# Side-chain swaps in a minibinder against an anti-sigma factor antagonist

The target was an anti-sigma factor antagonist.

Target sequence: MSPLNITTRDAGTGPVLEISGELDYANVSALQKRLDGLTLRQGQRLVLDMRGLEFCDSSGITALLAARGRAEAVQAEIALAAVPANTLRVLRIVGLDQIFTIHPDSETATRP

Starting binder sequence: SLARRKRIIKEFENFVEDQREFLRIMGRILLKRGKKEDYEELKEILKQDYRIKKRKTEEALAQ

Predicted structure:
């Protein structure tokens, strides 16, 4: 499995964080630091693109909630894109799929 | 080194505790709502995560 890697790109709707590799207890702070460094404005949409994510444990899911909290704090939207099947299943089981907008890919998630 | 080994073990212990707490909180909600099948499914998913992390921890300690 690959180490966690996070890259940022700017879509017209707002920032996209491309998250790949393993997101777990040992490295969720790296995601938090990237979120702390983002410029995110009211009305924008933060997209977490998870197409390359190979592993996500409960700490990773908690980090997704923290990202949502950050977007809410500035009255921005958040969306998840390309959520891996196991992660989506956990989100659905615990009811968190009802509080996240989930798209099949970042192209869909970044449409106005 | 001994410091490296202690760090790897501590990270695994923290992972296990985080996973137990997640299951305790979410499991209680699921059981209160009568969602026993969802609770059992969540447990199986978390067991899979545990096996993966345990294997990776053992591999790291073998280095």
């Amino acid at each position: 499995m690959s180490p966690l890697n996070i890259t940022t790109r700017d879509a017209g709707t707002g920032p996209v964080l491309e998250i790949s590799g393993e997101l777990d207890y040992a490295n969720v702070s790296a995601l938090q630091k990237r979120l702390d460094g983002l410029t995110l404005r009211q009305g924008q949409r933060l997209v977490l693109d998870m197409r390359g994510l190979e592993f996500c444990d409960s700490s990773g899911i908690t980090a997704l909630l923290a990202a949502r909290g950050r977007a809410e704090a500035v009255q921005a939207e958040i969306a998840l894109a390309a959520v891996p099947a196991n992660t989506l299943r956990v989100l659905r089981i615990v009811g968190l799929d009802q509080i996240f907008t989930i798209h099949p890919d970042s192209e869909t998630a970044t449409r106005p | 080194s001994l410091a490296r080994r202690k760090r790897i073990i501590k990270e695994f212990e923290n992972f296990v505790e985080d996973q137990r707490e997640f299951l305790r909180i979410m499991g209680r909600i699921l059981l209160k709502r009568g969602k026993k099948e969802d609770y059992e499914e969540l447990k199986e998913i978390l067991k899979q995560d545990y096996r993966i992390k345990k294997r990776k921890t053992e591999e790291a300690l073998a280095q």

All structures and binding effects described here were predicted by computation, not measured.

## Trial 1: E41N/I52V

In the binder's second helix, E41 formed a salt bridge with target R89 and lay against target I93, while I52 touched target F55. With both swapped, computed binding went down. The variant could not be placed reliably on the target. Losing the charge pair or shortening the nonpolar contact could each have been responsible.

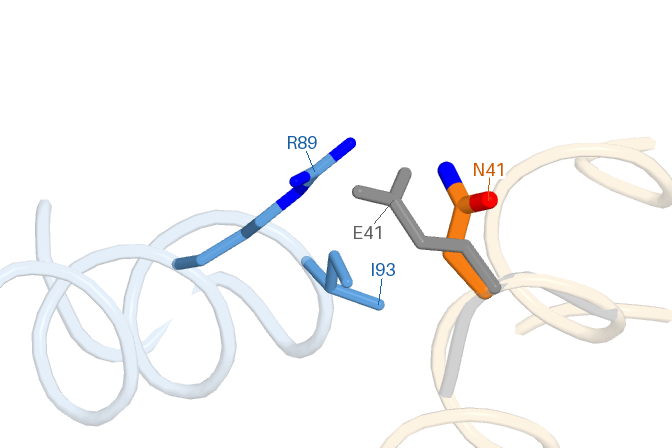
E41N overlaid on the parent's pose near target R89 and I93, with the old side chain gray, the new one orange and target residues blue. Here and below, any dashes link polar atoms that lie close in one sampled model; the description keeps to bonds found in a majority of the models.

## Trial 2: K56R

Binder K56, in helix 2, paired with target E22. Arginine left computed binding essentially unchanged, and the swap was not kept. R56 preserved the salt bridge and also touched target M1, suggesting that either positive side chain could serve.

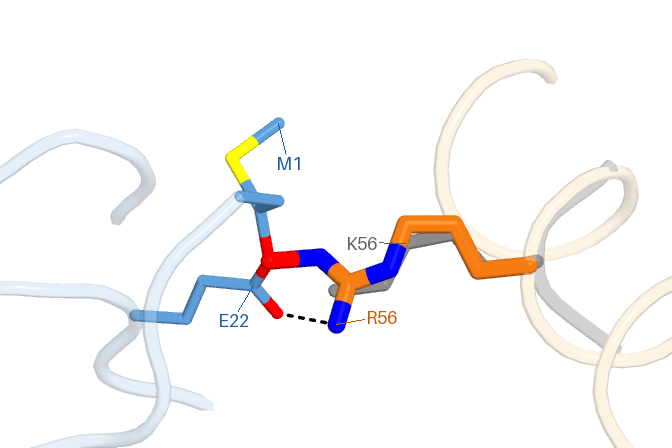
K56R beside target M1 and E22.

## Trial 3: N14D/I52A

Binder N14, in helix 1, rested on target Y25, and binder I52 on target F55. The calculation strongly disfavored this pair of swaps and gave no dependable pose. A new charge beside one aromatic ring, or lost packing against the other, may have been costly.

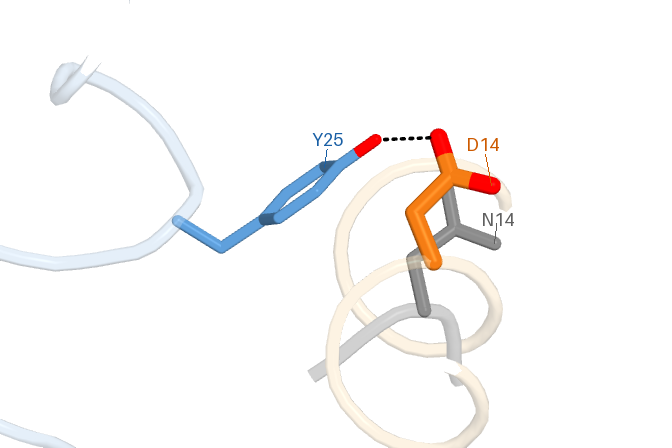
N14D next to target Y25.

## Trial 4: D18H

D18, in binder helix 1, touched target Y25 and hydrogen-bonded to target S58 and S59. Computed binding went up with histidine, and this variant became the parent sequence. H18 packed against both serines, kept hydrogen bonds to them and added one to target T62. Its larger, polar ring probably spanned this hydroxyl-rich patch better than aspartate did.

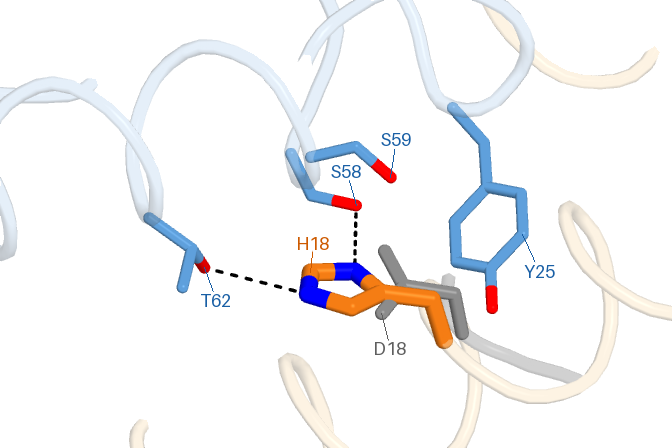
D18H among target Y25, S58, S59 and T62.

## Trial 5: L30W

Binder L30, late in helix 1, leaned on target I93. Tryptophan sent computed binding sharply down. No reliable pose emerged, but the bulky indole may have been too large for the space leucine occupied.

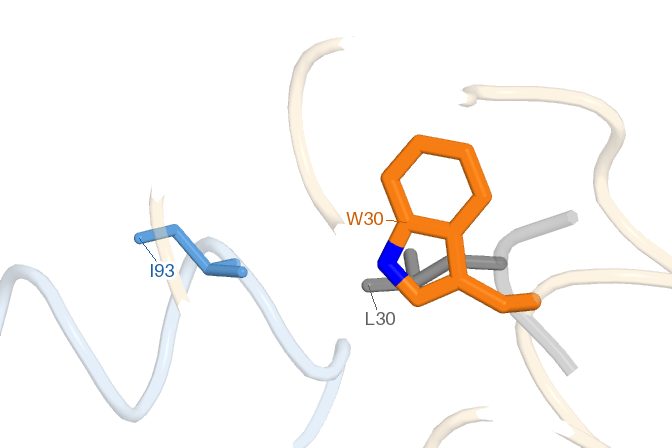
L30W near target I93.

## Trial 6: N14G/H18G

Binder N14 contacted target Y25, while binder H18 hydrogen-bonded to target S58, S59 and T62. The double glycine variant was heavily disfavored by the calculation. G14 only grazed Y25, G18 offered just a backbone hydrogen bond to S58, and binder I52 lost contact with target F55. Removal of the histidine's network was a plausible cause, although this trial alone could not separate the swaps.

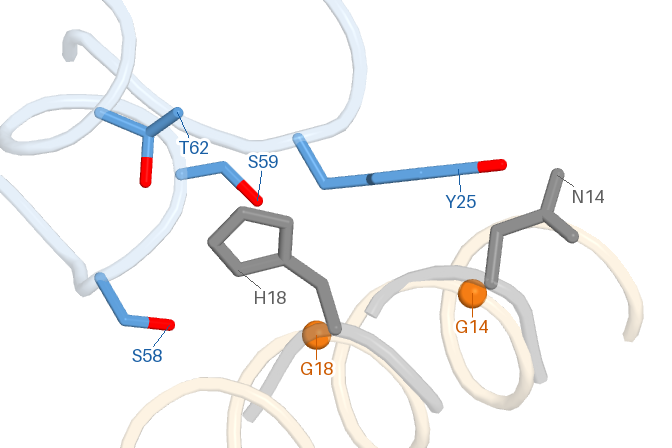
N14G/H18G with target Y25, S58, S59 and T62.

## Trial 7: N14G

Binder N14, lying against target Y25, was now swapped alone. Computed binding rose substantially, and N14G joined D18H in the parent sequence. G14 scarcely reached Y25, but binder E41 and I45 gained packing against target R89, while binder F22 lost its contact with target V90. Removing the side chain may have let the helices settle more favorably. The comparison also pointed to H18G as the damaging swap in trial 6.

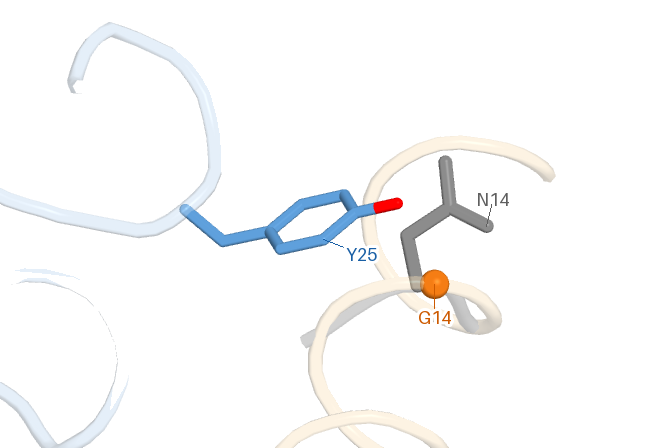
N14G beside target Y25.

## Trial 8: M26N/I45D

Binder M26, in helix 1, touched target V94, and binder I45, in helix 2, lay against target R89 and V90. The calculation favored the pair, and both entered the parent sequence. N26 still touched V94, while D45 kept the V90 contact and formed a salt bridge with R89. Elsewhere, binder E11 met target A26, binder F22 regained target V90, and binder H18 lost packing with target Y25. The new charge pair was a likely contributor, but neither swap was tested alone.

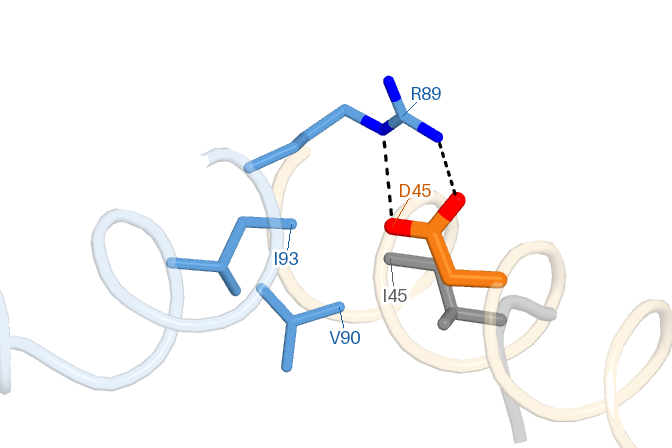
I45D with target R89, V90 and I93.

## Trial 9: E11N

E11, in binder helix 1, rested against target A26. Computed binding held about level with asparagine, so the parent sequence stood. N11 only brushed target Y25 and A26, implying that the glutamate's contact contributed little.

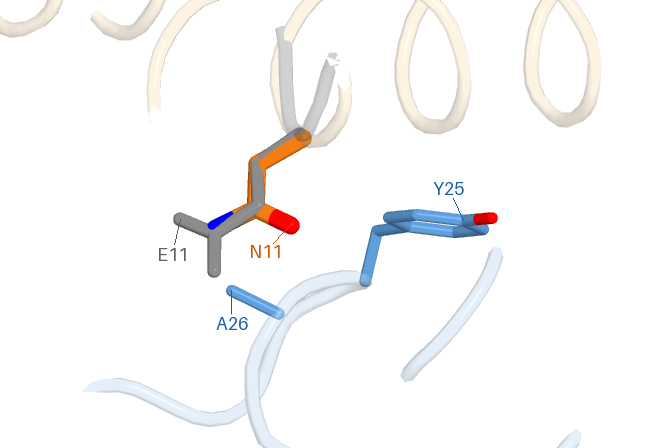
E11N near target Y25 and A26.

## Trial 10: E11T/G14H

Binder E11 touched target A26, and binder G14 lay just within reach of target Y25. Swapping both lowered computed binding. T11 made only glancing contact with that loop, whereas H14 packed against Y25. Since position 11 had tolerated a swap, renewed bulk at 14 was the likelier cause, despite the added contact.

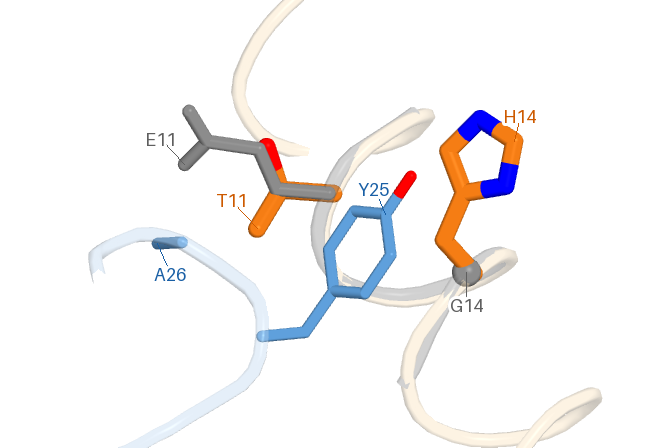
E11T/G14H beside target Y25 and A26.

## Trial 11: L42Y

Binder L42, in helix 2, sat against target V94. Tyrosine was strongly disfavored by the calculation, which left the binder's placement uncertain. A large ring tipped with a hydroxyl probably fitted poorly against this aliphatic surface.

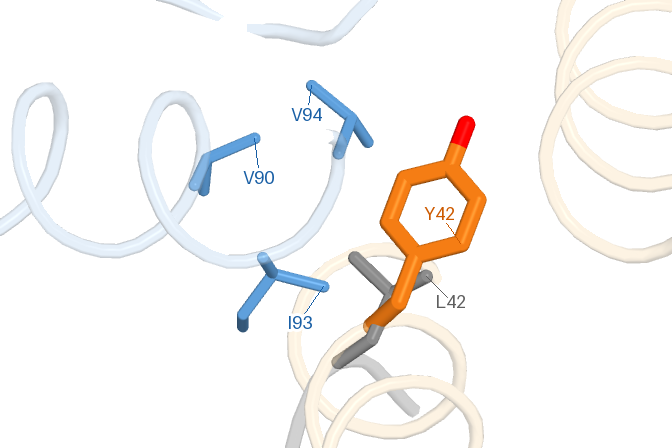
L42Y with target V90, I93 and V94.

## Trial 12: L30Y

Tyrosine replaced binder L30, the leucine against target I93. Computed binding fell steeply. Y30 packed against target I93 and V94 and hydrogen-bonded to their backbone, and binder L42 also reached I93. However, binder E41 lost its I93 contact, and binder K53 its salt bridge to target E22. As with tryptophan, a large aromatic here may have pushed the binder out of position.

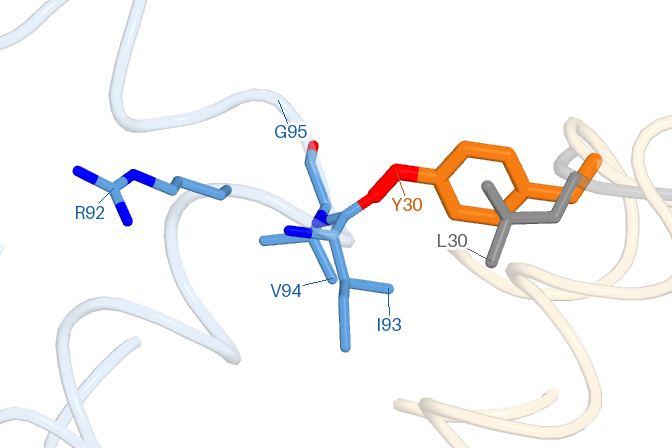
L30Y alongside target R92, I93, V94 and G95.

## Trial 13: K6A

K6, early in binder helix 1, had no lasting contact with the target. The calculation was indifferent to alanine, which was not carried forward. A6 made no steady contact either, consistent with a position outside the interface.

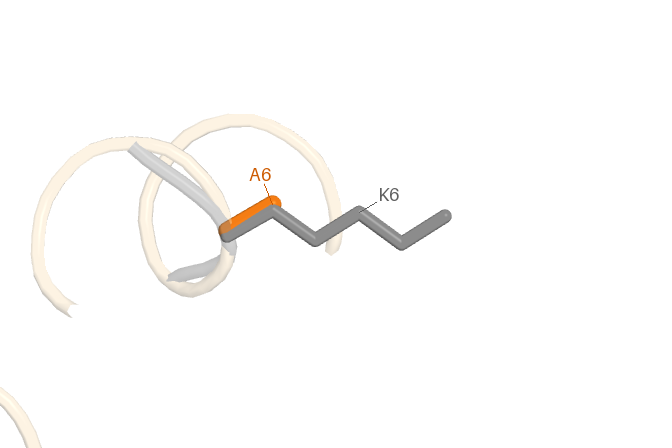
K6A, with no target residue close enough to be drawn.

## Trial 14: F22N/D45P

Binder F22, in helix 1, nestled among target S58, I61, V90 and V94, while binder D45 paired with target R89 and touched V90. A large drop in computed binding followed the swaps, and no trustworthy pose was found. Asparagine removed a broad nonpolar surface, and proline removed a charge and may have distorted helix 2. Either could have accounted for the loss.

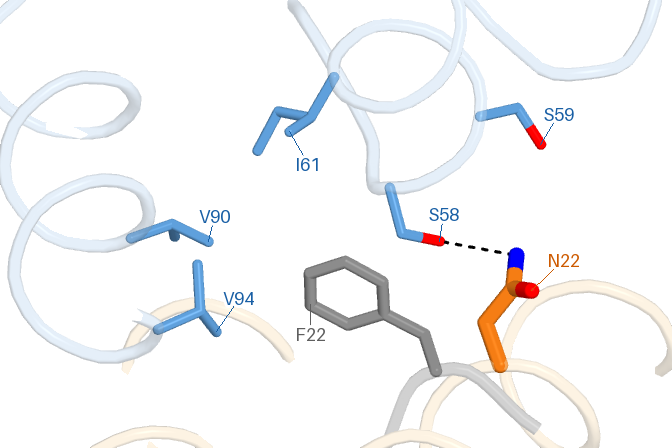
F22N among target S58, S59, I61, V90 and V94.

## Trial 15: D38E

Binder D38, in helix 2, only skimmed target I93. Glutamate made no appreciable difference to computed binding and was not retained. E38 remained at the fringe of I93, so its extra length apparently reached nothing useful.

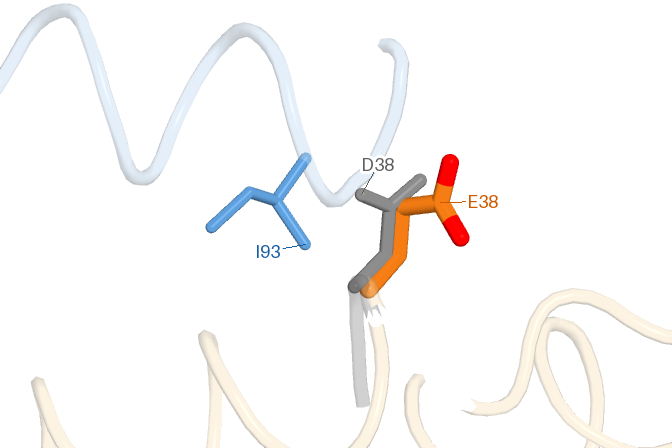
D38E near target I93.

## Trial 16: D45W

Binder D45 held a salt bridge to target R89 and contacted target V90. With tryptophan there, computed binding went down. W45 spread across target D57, S58 and V90, but the bridge to R89 was gone. Binder F22 also lost V90, and binder K53 lost its bridges to target E22 and D24. The extra packing seemingly did not repay those losses.

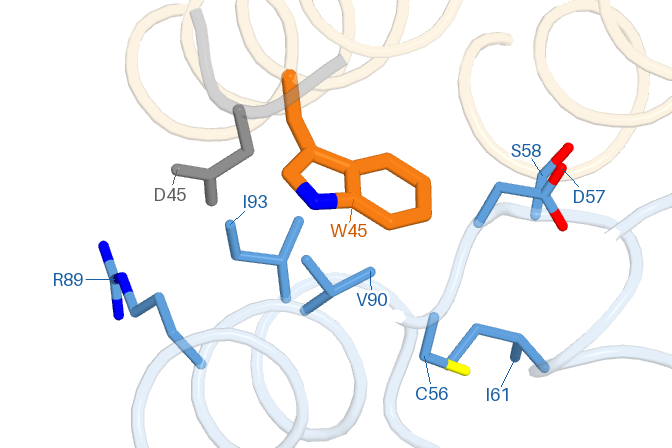
D45W with target residues including D57, S58, R89 and V90.

## The final design and what the predictions favor

The best design was the variant from trial 8, carrying N14G/D18H/M26N/I45D. Its computed binding was far above that of the start, and its interface was modelled with confidence.

Final binder sequence: SLARRKRIIKEFEGFVEHQREFLRINGRILLKRGKKEDYEELKEDLKQDYRIKKRKTEEALAQ

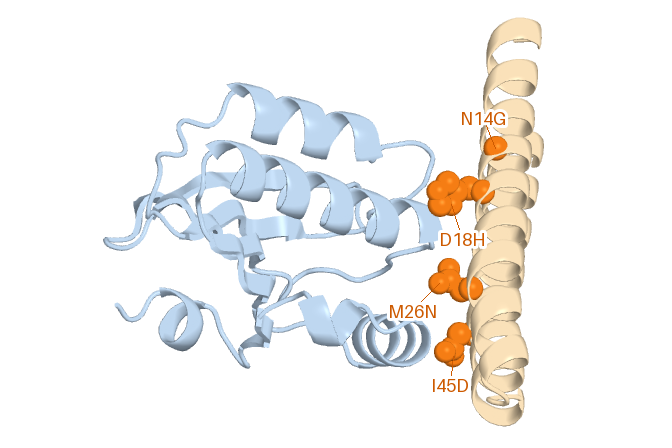
The final complex, with the target pale blue, the binder pale orange and side chains that differ from the start as orange spheres.

On binder helix 1, the predictions favored glycine at 14, opposite target Y25, and histidine at 18, against target S58, S59 and T62. The target's nonpolar patch of I61, V90, I93 and V94 was covered by binder F22, L30 and L42, with N26 alongside. Leucine was clearly preferred to the aromatics tried at 30 and 42, whereas the support for F22 and N26 came only from paired swaps.

On helix 2, the favored design matched charges, setting binder E41 and D45 against target R89, and binder K53 and K56 against the target's acidic E22 and D24 patch. Between them, binder D49 and I52 lay on target F55. Both variants that shortened I52 were disfavored, though each carried another swap.

Binder positions 6, 11 and 38 tolerated the single swaps tried, and 56 accepted arginine. The predictions argued against stripping the side chain from 18 and against large aromatics at 30, 42 or 45, even where these added contacts. Less certainly, they discouraged bulk at 14, a small polar residue at 22 and proline within helix 2.